# Designing a minibinder for Toxin-like protein 14

The target is Toxin-like protein 14 from Nephilidae, or possibly one domain of it.

Target sequence: MLLSQNECIDEKGDKHAIGEMWNDNPKCEQMQCIPIDDTLYIEGYGCGKIHPPKPCTVVPGRGIKYPDCCPQIDCPNGAIW

Starting binder: GKSLTREYFVEVTVLVELPDGRQRAVIIPFSIELSEDEEYTDEIVRKHAIARVREELGVENFDVLFVAEENTRWLQKV

Backbone model:
């Protein structure tokens, strides 16, 4: 056993086992408790930051959890993204 | 503790227009470490991306047409 901890604690105070995955739907993020060398980390994935060209706009995603909840780009003259 | 920080691993595509009207697409990987008091925003990403494009292309003047990050990945030490 090389780890100083054996579980991750998220910002809500909930505990997650090593290897466990969970979602934060309001933030549209997915996390996993992983060890890297002798250190335990929460690895997260979220929606990419996009600065779209005019006249495109950013619209809400249609899903509830990552990645389906990620914002989408709406382009009047066709999709650029 | 004050060790709650996140390291964001960023790969952005930046489309720029040079003064002569030509367009260049540059893919820029970088990382940003933020404390829990700091918010990961599109402005932070744009600022870092523009600085890296200026360095990469060796040009001071260009227009940014498009900045896109595919997804956001981060690590937070437990």
């Amino acid at each position: 056993m090389l780890l100083s901890q054996n579980e991750c604690i998220d910002e809500k105070g909930d505990k997650h086992a090593i290897g466990e995955m969970w979602n934060d739907n309001p933030k549209c993020e997915q996390m996993q408790c992983i060890p890297i060398d002798d250190t335990l980390y929460i690895e997260g994935y979220g929606c990419g930051k996009i600065h779209p060209p005019k006249p495109c706009t950013v619209v809400p995603g249609r899903g509830i959890k990552y990645p389906d909840c990620c914002p989408q780009i709406d382009c009047p003259n066709g999709a650029i993204w | 503790g004050k060790s709650l920080t996140r390291e964001y691993f960023v790969e952005v595509t930046v489309l720029v227009e040079l003064p002569d009207g030509r367009q260049r697409a540059v893919i820029i990987p970088f990382s940003i470490e933020l404390s829990e008091d700091e918010e990961y925003t599109d402005e932070i990403v744009r600022k870092h991306a523009i600085a890296r494009v200026r360095e990469e292309l060796g040009v001071e003047n260009f227009d940014v047409l498009f900045v896109a990050e595919e997804n956001t990945r981060w690590l937070q030490k437990v």

All structures and outcomes here are model predictions, untested by experiment.

## R73D

Would the R73D mutant be predicted to bind less well than the running best, our starting design?

Result: No, about as well, so we keep the starting design. The binder's strand residue Arg73 forms a salt bridge with target Glu43 and lies against target Tyr45. Aspartate keeps the tyrosine contact but puts like charges together, which suggests the bridge contributes little.

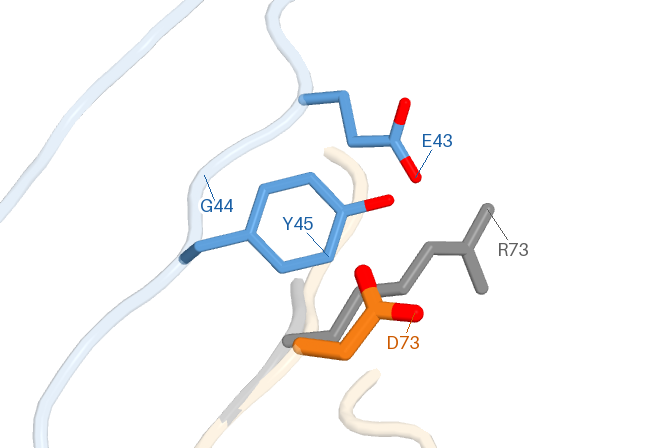
R73D near target Glu43 and Tyr45, with the old side chain gray, the new one orange and target residues blue. In every panel, a dashed line is a polar contact in that particular model; the text follows the consensus of the predictions, so the two can differ.

## F66M+A68K

Suppose we are considering ordering F66M+A68K. Is its predicted binding better or worse than the running best's?

Result: Far worse, and we discard it. On the neighboring binder strand, Met66 keeps target Pro53 and Trp81 but loses Pro52. Lys68 gives up alanine's contact with Trp81 and only grazes target Ile73. Backbone hydrogen bonds to target Lys49 and His51 also disappear, so the pair may disturb how the chains line up.

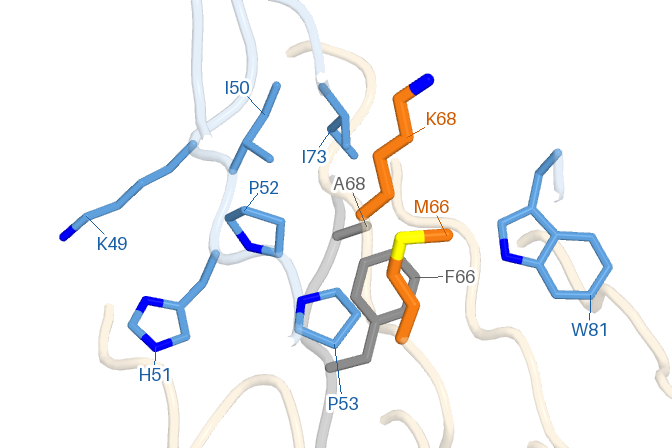
F66M+A68K with target Lys49, His51, Pro52, Pro53, Ile73 and Trp81.

## L4R+Q76M

Which prediction fits L4R+Q76M: better, worse or a tie?

Result: Better, and this becomes the running best. The binder's loop residue Leu4 has no steady partner, whereas arginine reaches the backbone of target Ile9 and Asp10 with hydrogen bonds. Met76 keeps its strand's backbone bond to target Ile42 and adds contact with Glu11. Binder Arg6 also gains a salt bridge to target Glu29, though some like charges draw close. We cannot divide the credit.

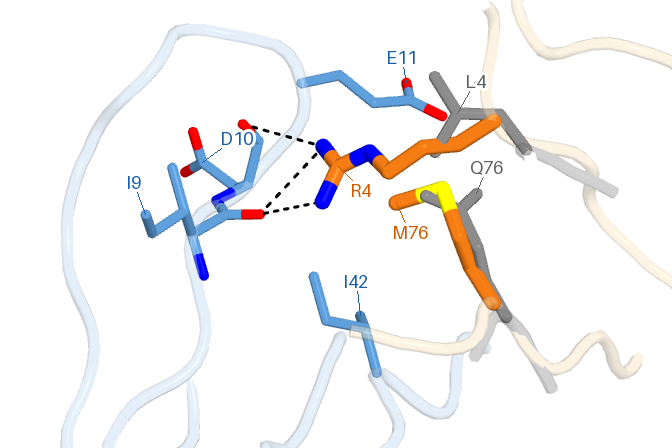
L4R+Q76M with target Ile9, Asp10, Glu11 and Ile42.

## K77M+V78A

Should we expect K77M+V78A to bind less well than the running best?

Result: No, about as well, and neither change is kept. At the binder's tail, Met77 loses target Thr39 and Ala78 loses target Gln5. Contacts with target Cys8, Leu40 and Tyr41 survive, as does the backbone bond to Leu40, and these may matter more.

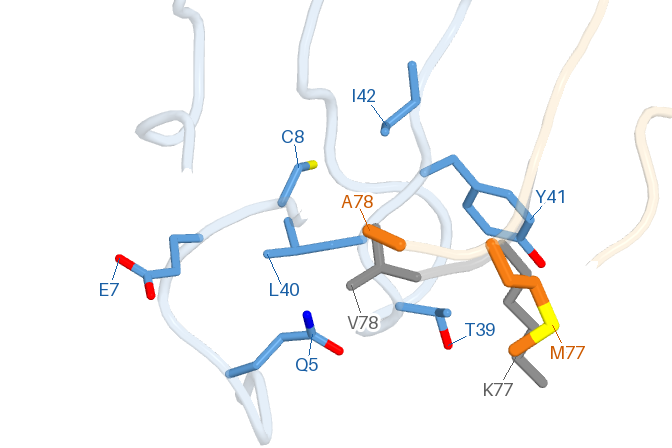
K77M+V78A with target Gln5, Cys8, Thr39, Leu40 and Tyr41.

## T72A

If we ordered T72A, would we expect better or worse binding than from the running best?

Result: Better, so Ala72 is carried forward. Binder Thr72 pairs its backbone with target Gly46 and also hydrogen-bonds to the backbone of Cys47. Alanine keeps only the Gly46 interactions, while neighboring Asn71 gains contact with target Tyr45. A smaller side chain may let the strands settle together, outweighing the lost bond.

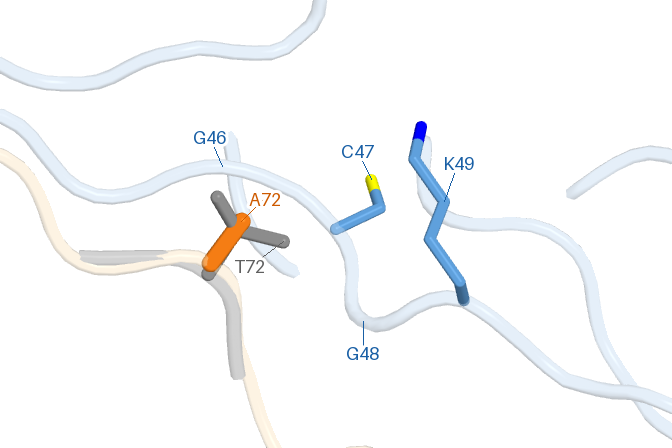
T72A beside target Gly46 and Cys47.

## Y40W+R46W

How would you label the prediction for Y40W+R46W: better, worse or a tie?

Result: Worse, by a wide margin, and both are dropped. In a binder loop, Trp40 meets target Lys49 as tyrosine does; in the helix, Trp46 meets target His51 as arginine does. Only binder Asn71's contact with Tyr45 goes. The bulky rings may fit poorly, but the contacts do not explain so large a fall.

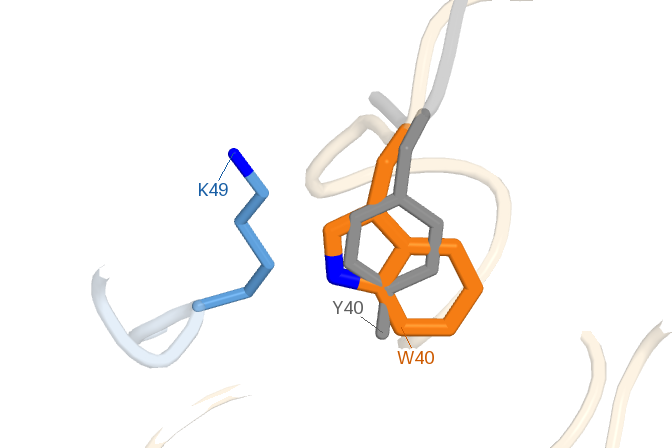
Y40W beside target Lys49.

## D42A+N71Q

Is D42A+N71Q predicted to bind less well than the running best?

Result: No, it should bind better, and we adopt both changes. In the binder's helix, Asp42 touches target Lys49; alanine instead rests against His51 and hydrogen-bonds to it through the backbone. Binder Tyr40 loses its bond to Lys49. The longer loop residue Gln71 keeps target Tyr45 and reaches Tyr66 with a hydrogen bond. Either change could be responsible.

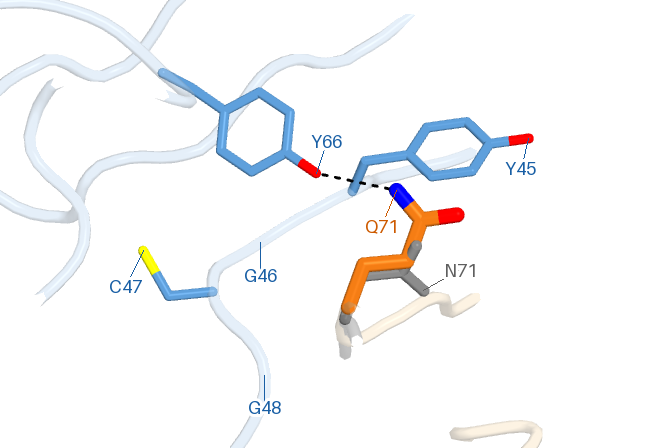
N71Q with target Tyr45 and Tyr66.

## R46L+V67S

Before ordering R46L+V67S, what do we predict: better or worse binding than the running best?

Result: Neither, about the same, so we pass. Binder Leu46 touches target His51 as arginine does, and Ser67 preserves valine's backbone bond to it. Binder Ala42 loses its hydrogen bond and Ala68 shifts from target Trp81 to Ile50, at no evident cost.

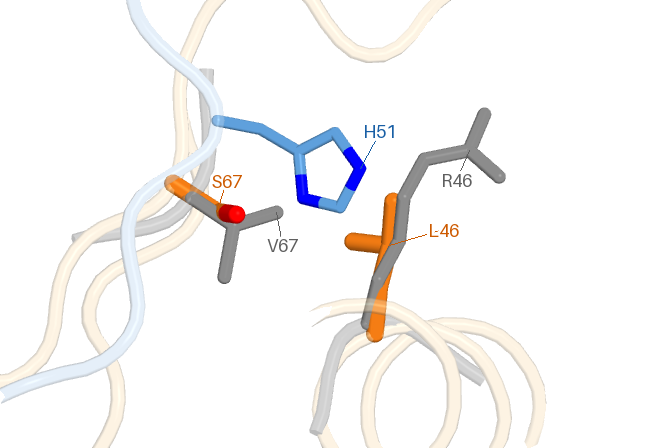
R46L+V67S around target His51.

## V67S

Is the forecast for V67S alone better, worse or a tie?

Result: A tie, and Val67 stays. The same shifts at binder Ala42 and Ala68 recur. This strand position binds target His51 through its backbone, which probably explains why a small polar side chain can replace a hydrophobic one.

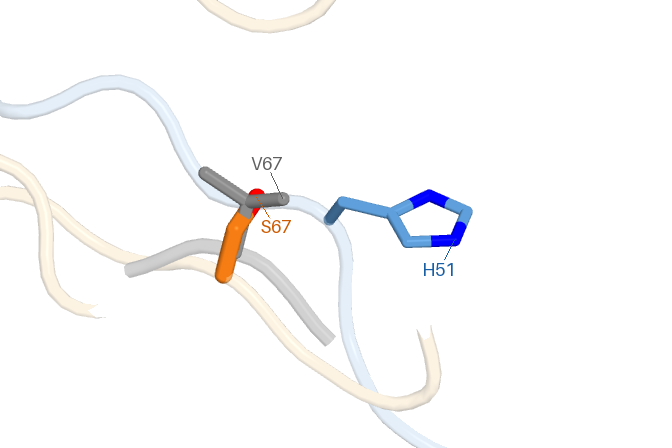
V67S beside target His51.

## F66M+V67S

Would F66M+V67S bind less well than the running best in the model?

Result: No, about as well, and neither is retained. Binder Met66 loses target Pro52 but holds Pro53 and Trp81. Ser67 maintains the backbone bond to His51, although Ala42's bond is again lost. The strand appears to stay in place.

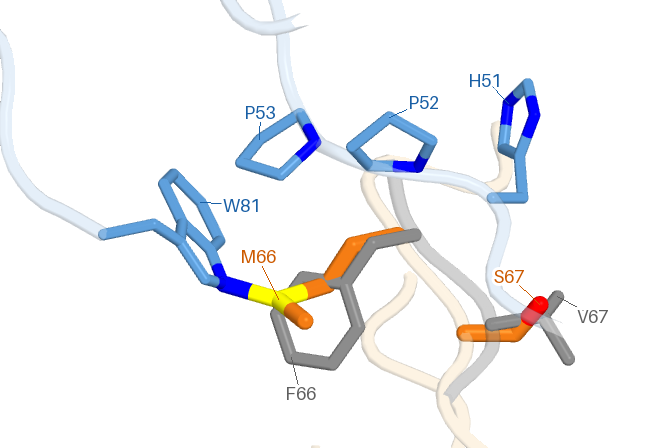
F66M+V67S with target His51, Pro52, Pro53 and Trp81.

## K2N+A68I

We could order K2N+A68I. Is it expected to bind better or worse than the running best?

Result: Neither, so the running best stands. Binder loop position 2 has no steady target contact with either residue. Ile68 touches target Trp81 just as alanine does, suggesting there is room for a larger nonpolar group.

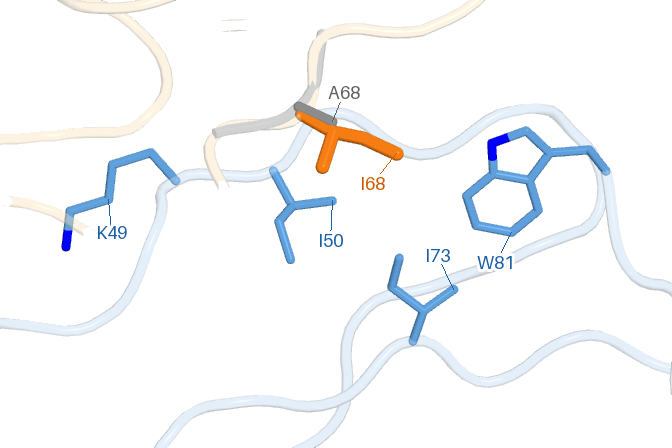
A68I near target Ile50, Ile73 and Trp81.

## F66M

What label would you predict for F66M alone: better, worse or a tie?

Result: A tie, and we keep Phe66. Methionine again gives up only target Pro52, so a flexible hydrophobic chain seems adequate against Pro53 and Trp81. This points to Lys68, or the combination, as the trouble in F66M+A68K, although the binder has changed since then.

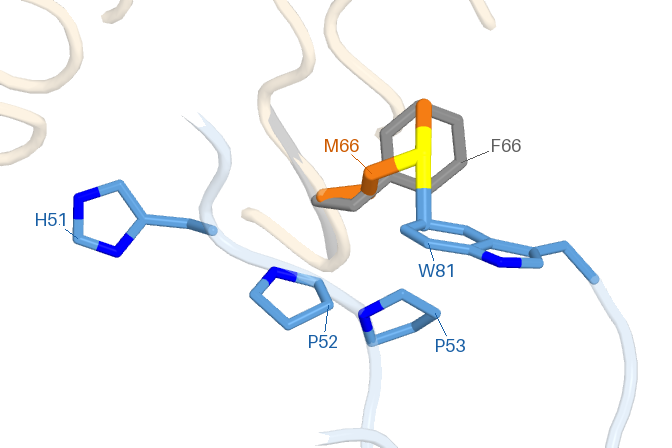
F66M with target Pro52, Pro53 and Trp81.

## A42D+K77Y

Do we expect A42D+K77Y to bind less well than the running best?

Result: Yes, less well, and it is set aside. Restoring binder Asp42 trades the interactions with target His51 for contact with Lys49, and binder Ala68 loses Trp81. Tyr77 keeps target Tyr41 but loses Thr39. Since Thr39 also goes in the tied K77M+V78A mutant, aspartate is the likelier cause, though it is not isolated.

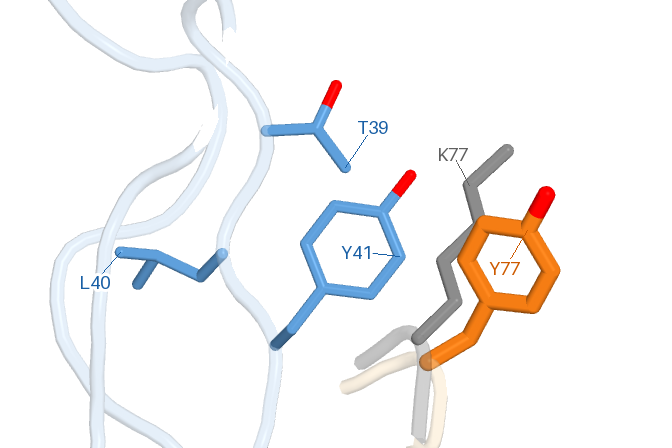
K77Y with target Thr39 and Tyr41.

## T41I+L75V

With T41I+L75V on the order form, is predicted binding better or worse than the running best's?

Result: Much worse, so we reject both. In the binder's loop, Thr41 just brushes target Lys49, and isoleucine has no steady contact. Nearby Tyr40 and Val45 lose Lys49 too. On the strand, Val75 keeps target Tyr41 and Glu43 but falls short of Ile36, which leucine reaches. A shifted loop, thinner hydrophobic packing or both could be to blame.

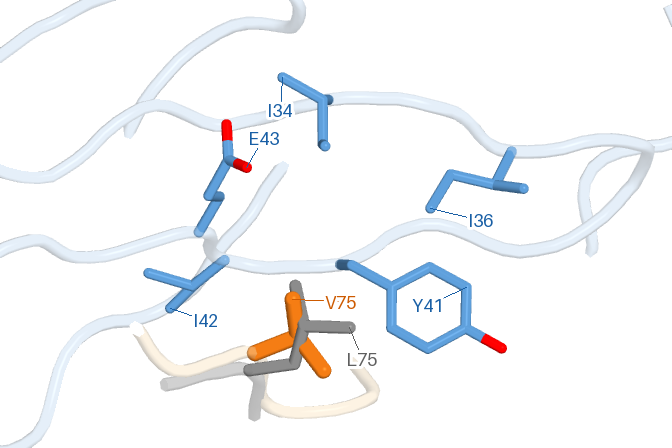
L75V with target Ile36, Tyr41 and Glu43.

## R46L

Would you call the prediction for R46L alone better, worse or a tie?

Result: A tie, leaving Arg46 in place. Leucine preserves the helix's contact with target His51, while binder Ala68 loses Trp81. Arginine's positive charge therefore looks dispensable here.

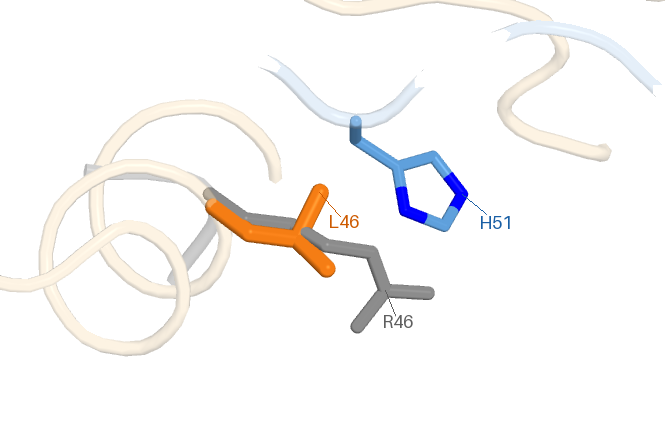
R46L beside target His51.

## R4K+A72N

Is R4K+A72N expected to bind less well than the running best?

Result: Yes, less well, and we keep neither. Binder Lys4 bonds to the backbone of target Ile9, where arginine reaches Asp10. Asn72 adds hydrogen bonds to target Gly46 and Cys47, but binder Gln71 loses its packing against Tyr45. This echoes threonine at position 72 and suggests crowding, though Lys4 may contribute.

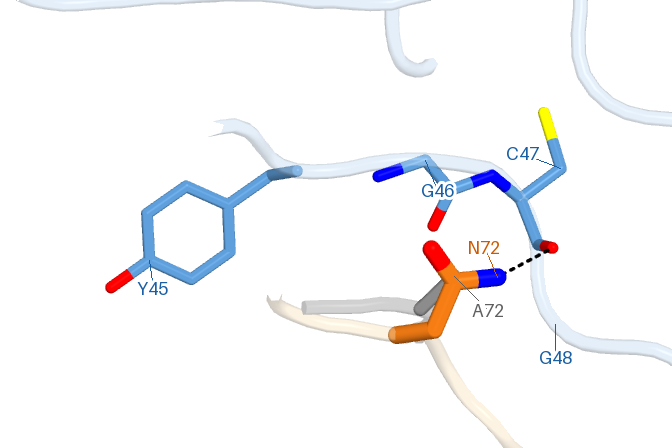
A72N with target Tyr45, Gly46 and Cys47.

## What the target wants

The overall best design carries L4R+D42A+N71Q+T72A+Q76M. It is predicted to bind far better than the starting design, with a confidently modelled interface.

Final binder: GKSRTREYFVEVTVLVELPDGRQRAVIIPFSIELSEDEEYTAEIVRKHAIARVREELGVENFDVLFVAEEQARWLMKV

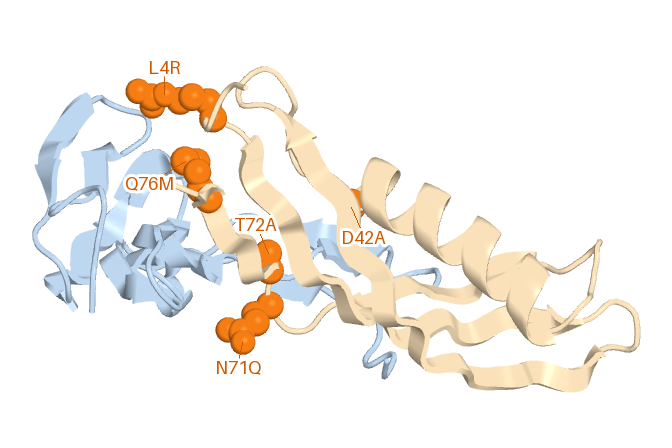
The final complex, with the target pale blue, the binder pale orange and side chains that differ from the start as orange spheres.

The predictions favor a binder built on backbone pairing. Binder positions 72, 74, 76 and 78 bond to target Gly46, Gly44, Ile42 and Leu40, while 67 and 69 bond to His51 and Lys49. Along that first stretch, they favor a small alanine at 72 and support keeping hydrophobic Trp74 against target Met31 and Ile42, and Leu75 against Ile36. Nonpolar side chains at binder positions 66 and 68 suit the patch around target Trp81.

Around this core, the favored pairs are Arg4 with Met76, reaching target Asp10 and Glu11, and Ala42 with Gln71, reaching target His51 and Tyr66. Binder positions 67 and 73 tolerate substitution, and 46 accepts leucine.

The predictions argue against a larger polar residue at 72 and, with the caveat that each comes paired with another change, against lysine at 68, aspartate at 42, tryptophans at 40 and 46, and Ile41 with Val75. Close fit appears to matter more to this target than extra hydrogen bonds.